Redesigning a minibinder for a nuclear transport factor 2 family protein

The target is a nuclear transport factor 2 family protein from Burkholderiales.

Target sequence: MTEKEAVALLQRFSEGWNRHDVDGLMACMSPDCTYHAAAGAEKEGQSFHGEAAVRDAFVSIFEKFPDAQWRNSVHVALGNRGFSEWLFTATDRSTNSAVAVHGVDVFVLKDGKIAVKDTFRKQVLRV

Starting binder: VPEFVRLLQENIDSIPPGQLRRFLRDLPDIREIALAHARSDEERDEIEDVFEDMRERVRRAIARQ

Every structure and outcome here is computed, and none is measured.

Mutant 1. The swap is L7→R, in the binder's first helix, where leucine rests against the target's E85, H102, G103 and V104. It is predicted to improve binding greatly and becomes the running best. Arginine keeps only the contact with E85, now with a salt bridge. The whole binder also shifts, bringing its S14 against the target's K122 and its R22 against T119 and F120, while its E10 loses a salt bridge to K122. The charge pairing may help, but its share cannot be separated from that of the new pose.

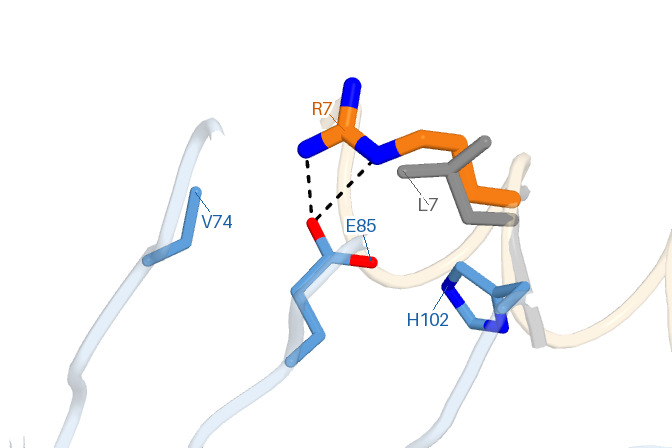
L7→R near the target's V74, E85 and H102, with the old binder laid onto the new pose, the old side chain gray, the new one orange and target residues blue. In every panel, a dashed line is a polar contact in that particular model; the text counts only contacts that most of the models share.

Mutant 2. In N11→H/D29→E, the first-helix asparagine only grazes the target's H102 and K122, while the second-helix aspartate forms a salt bridge with its R81. The modelled interface is much less stable, so mutant 1 stays the running best. H11 lies against K122 and E29 keeps the bridge, but the binder's D26 loses its own bridge to R81 and its F4 leaves the target's V76. The longer glutamate may disturb the arrangement around R81, though either swap could be responsible.

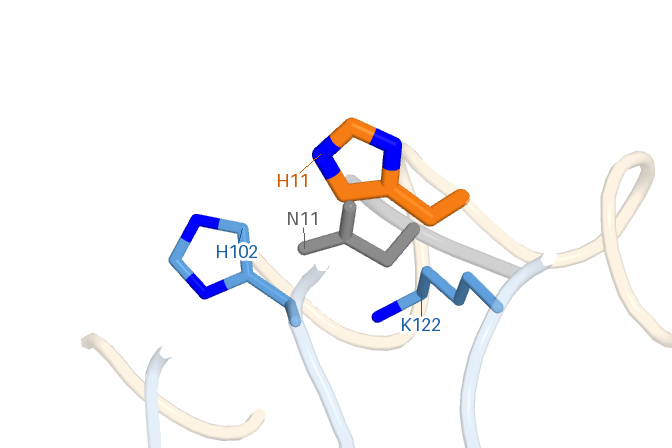
N11→H with the target's H102 and K122.

Mutant 3. L8→Y/H37→T changes a first-helix leucine that touches the target's V104 and a second-helix histidine that hydrogen-bonds to the target's E3. The predicted outcome is a large loss of affinity, and the pair is dropped. With no reliable placement for the binder, there are no new contacts to read. Tyrosine may fit poorly beside V104, or threonine may be too short to reach E3.

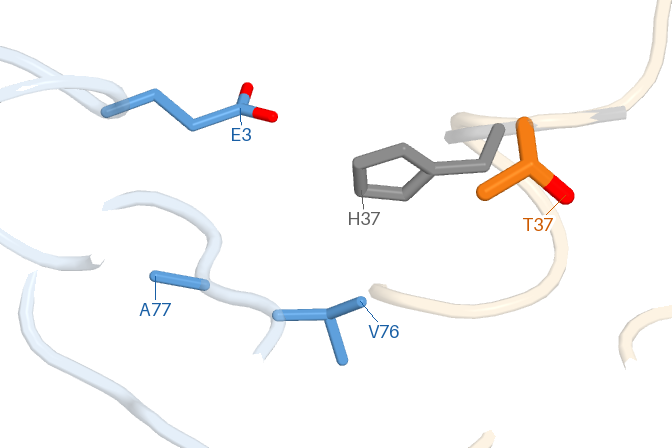
H37→T laid onto the earlier pose, with the target's E3, V76 and A77.

Mutant 4. D29→L/A36→S acts on the second helix, where the aspartate pairs with the target's R81 and the alanine sits against its L78. According to the prediction, the binder becomes far worse at holding the target, and neither swap is kept. L29 touches R81 and V106 but cannot form a salt bridge, and the binder's D26 loses its bridge too. S36 still meets L78. Leaving R81 without these acidic partners could be costly, as could placing a polar hydroxyl beside a leucine.

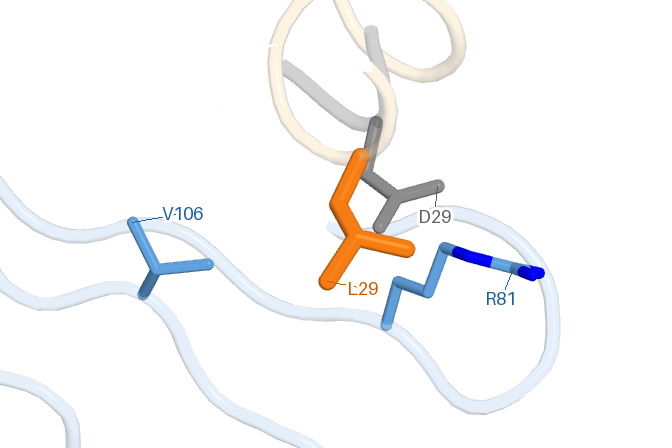
D29→L with the target's R81 and V106.

Mutant 5. P17→H/R22→H also lies in the second helix. The proline has no consistent contact with the target. The arginine lies against the target's H36 and F120, forms a salt bridge with D118, and hydrogen-bonds to the backbone of A37, E44 and T119. Computed affinity goes down sharply, leaving mutant 1 in place. The binder finds no dependable pose. Histidine, shorter and mostly uncharged, probably cannot replace arginine's network, though losing proline might also alter the start of the helix.

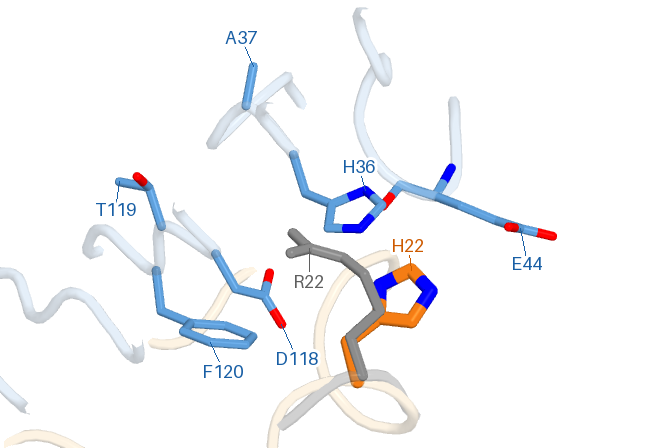
R22→H laid onto the earlier pose, with the target's H36, A37, E44, D118, T119 and F120.

Mutant 6. D29→R, on its own, replaces the binder aspartate that pairs with the target's R81. It is expected to impair binding severely and is discarded. No convincing complex emerges, and repulsion between the two arginines is a reasonable explanation. Glutamate and leucine also appear here in weaker mutants, albeit with other swaps, so this position may need aspartate's short reach as well as its charge.

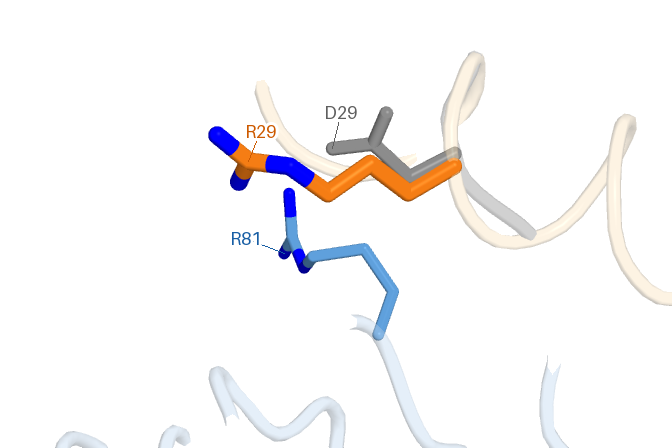
D29→R laid onto the earlier pose, with the target's R81.

Mutant 7. F4→W/S14→E changes both ends of the first helix. The phenylalanine sits on the target's V76, F83 and E85, and the serine touches its K122. The predicted interface is much more stable, and this becomes the running best, with R7 carried along. W4 keeps the old contacts and extends to V74, E14 lies against K122, and the binder's L8 now meets the target's F83. The larger ring probably covers more of this mostly hydrophobic strand surface, while glutamate suits the lysine's charge. Either or both could supply the gain.

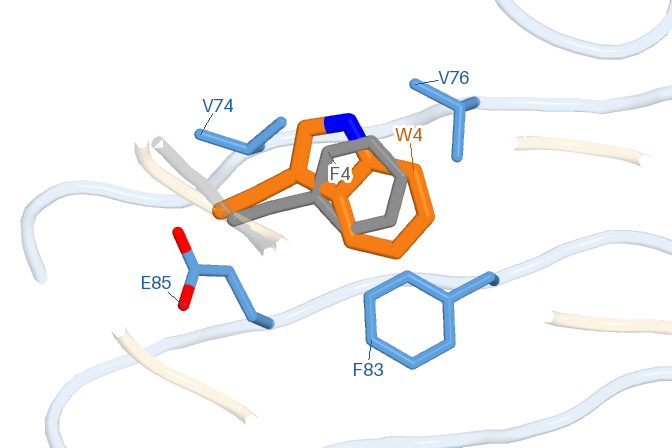
F4→W with the target's V74, V76, F83 and E85.

Mutant 8. R22→N replaces the second-helix arginine, which in the running best touches the target's H36 and F120, pairs with D118 and hydrogen-bonds to the backbone of E44. The prediction is a large loss of affinity, so arginine stays. The binder has no well-defined position on the target. Asparagine can form hydrogen bonds, but it is short and neutral, which suggests that polarity alone is not enough here.

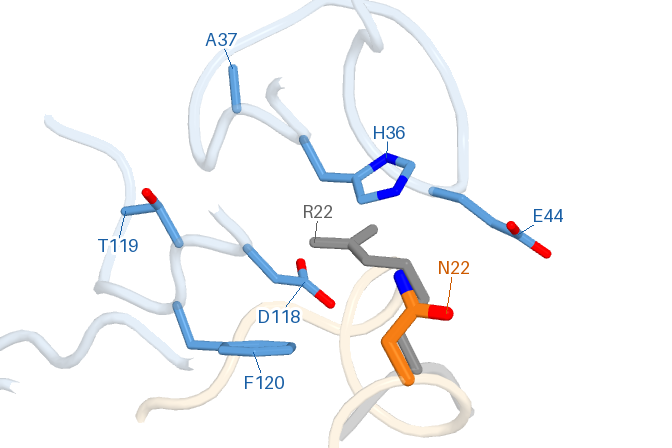
R22→N laid onto the earlier pose, with the target's H36, A37, E44, D118, T119 and F120.

Mutant 9. G18→K adds a side chain near the start of the second helix, where glycine just brushes the target's K43 and E44. In the model, the binder is far worse at holding the target, and the swap is set aside. No trustworthy pose is found. Although lysine could in principle pair with E44, there may be no room for it so close to the target, and K43 could repel it.

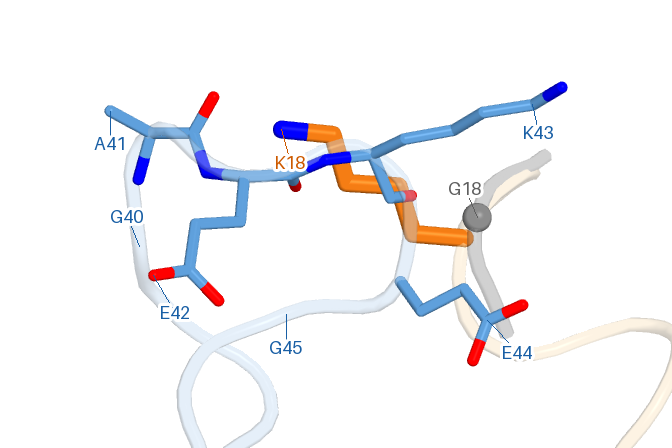
G18→K laid onto the earlier pose, with the target's residues G40 to G45.

Mutant 10. R22→Q puts glutamine in place of the binder arginine that lies against the target's H36 and F120 and pairs with D118. Predicted affinity falls steeply, and mutant 7 remains the running best. The model cannot settle on a complex. Glutamine reaches farther than asparagine, yet that does not rescue it. Together with the histidine result, this points to a need for arginine's positive charge, its full length, or both.

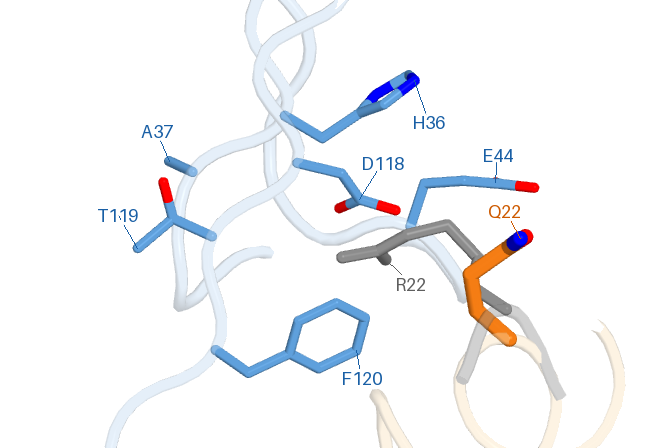
R22→Q with the target's H36, A37, E44, D118, T119 and F120.

Mutant 11. R7→L restores the starting residue in the first helix, replacing the arginine that forms a salt bridge with the target's E85. It has essentially no effect on predicted binding, so the running best keeps R7. Leucine touches E85 and H102, while the binder's L8 gains a backbone hydrogen bond to E85 and loses touch with the target's V104. With W4 and E14 present, the salt bridge seems dispensable. The benefit in mutant 1 may have come from settling a pose that these residues now support.

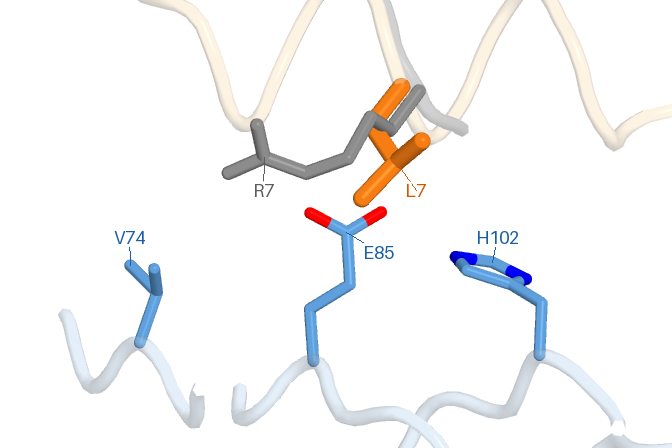
R7→L with the target's V74, E85 and H102.

Mutant 12. F23→M/D26→S changes the middle of the second helix. The phenylalanine rests on the target's F120. The aspartate touches V106 and pairs with R81, but also sits near the target's D118, a like charge. The computed interface is more stable, and both swaps join the running best. M23 stays on F120 and S26 on V106, and the binder's I33 picks up the target's G82. Serine gives up the salt bridge but may relieve repulsion from D118, while the binder's D29 still pairs with R81. Flexible methionine may also fit F120 better, and the two effects cannot be told apart.

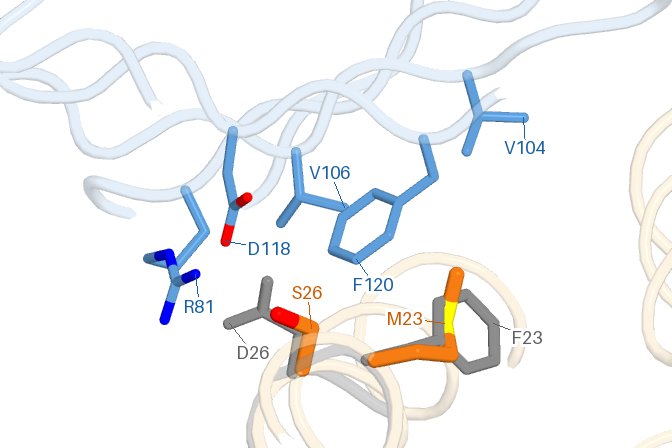
F23→M/D26→S with the target's R81, V104, V106, D118 and F120.

Mutant 13. L8→V shortens the first-helix residue that touches the target's V104. The predicted result is a large loss of affinity, and leucine is retained. V8 makes no lasting contact, the binder shifts, and its I33, on the other helix, comes away from the target's L78 and G82. Valine is probably too short, and it is less favorable in a helix. Given the tyrosine in mutant 3, this spot may call for a side chain close to leucine in size and shape.

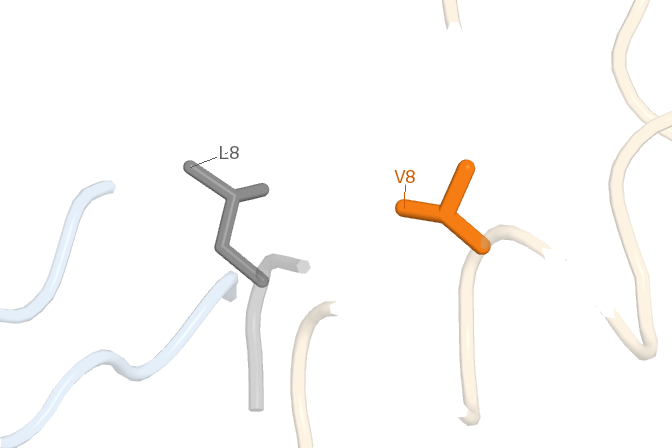
L8→V with the old binder laid onto the new pose and no target residue near enough to draw.

Mutant 14. W4→M/P16→D replaces the binder tryptophan that covers the target's V74, V76, F83 and E85, and the proline between the helices that lies against the target's R121 and K122. The prediction makes the binder much worse at holding the target, so neither swap is carried forward. No credible pose results. Methionine lacks the broad ring, and aspartate, though attractive to those basic residues, lacks proline's rigidity. Either loss could account for the outcome.

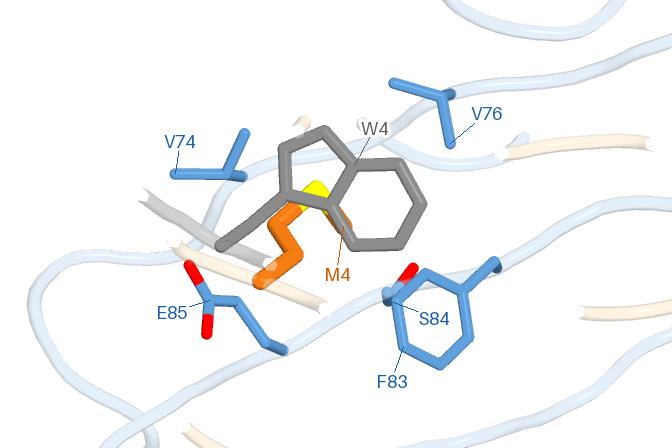
W4→M with the target's V74, V76, F83, S84 and E85.

Mutant 15. E14→I changes the glutamate at the end of the first helix, which in the running best forms a salt bridge with the target's K122. Modelled affinity goes down, and glutamate stays. Isoleucine leaves K122 and touches the target's Q123 instead. This single swap suggests that the charge pair is worth more than a hydrophobic contact on this polar loop, and that E14 may have contributed to mutant 7.

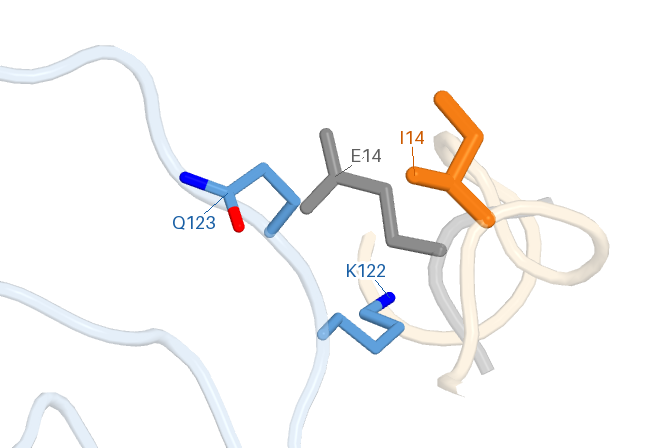
E14→I with the target's K122 and Q123.

Mutant 16. P16→L/R22→Q replaces the loop proline beside the target's R121 and K122, and the arginine that engages the target's H36, D118, T119 and F120. The pair is predicted to impair binding greatly and is dropped. The binder cannot be placed with any certainty. R22→Q did the same alone in mutant 10, so this says little about leucine at position 16.

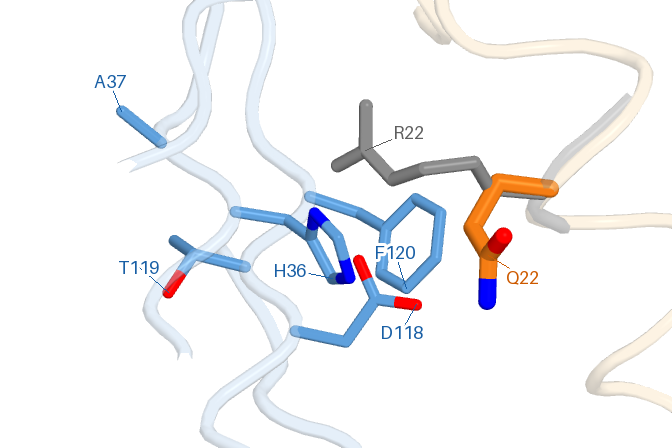
R22→Q laid onto the earlier pose, with the target's H36, A37, D118, T119 and F120.

The overall best is mutant 12, which carries F4→W/L7→R/S14→E/F23→M/D26→S. It has a confidently modelled interface and is predicted to bind far better than the starting design.

Final binder: VPEWVRRLQENIDEIPPGQLRRMLRSLPDIREIALAHARSDEERDEIEDVFEDMRERVRRAIARQ

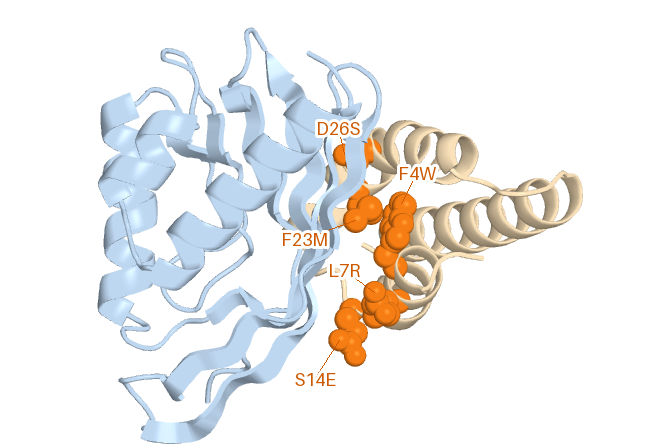
The final complex, with the target pale blue, the binder pale orange and the side chains that differ from the start as orange spheres.

Against this target, the predictions favor hydrophobic cover of the strands, flanked by well-placed charges. On the binder's first helix, that means a broad aromatic at position 4 over the target's V74, V76 and F83, leucine at 8 against V104, and glutamate at 14 facing K122. Position 7 accepts arginine or leucine once W4 and E14 are present.

On the second helix, the clearest preference is for arginine at 22, reaching the target's D118 beside H36 and F120. Aspartate is favored at 29, opposite R81, and glycine at 18. Methionine at 23 and a small neutral residue at 26 do well as a pair. The binder's I30 and I33 add hydrophobic contact with the target's strands but are never varied, and P16, A36 and H37 change only alongside other swaps, so their roles are less certain.

The predictions argue against a short or neutral residue at 22, a positive charge facing the target's R81, a long side chain at 18, a smaller one at 8, and trading the salt bridge at 14 for hydrophobic contact.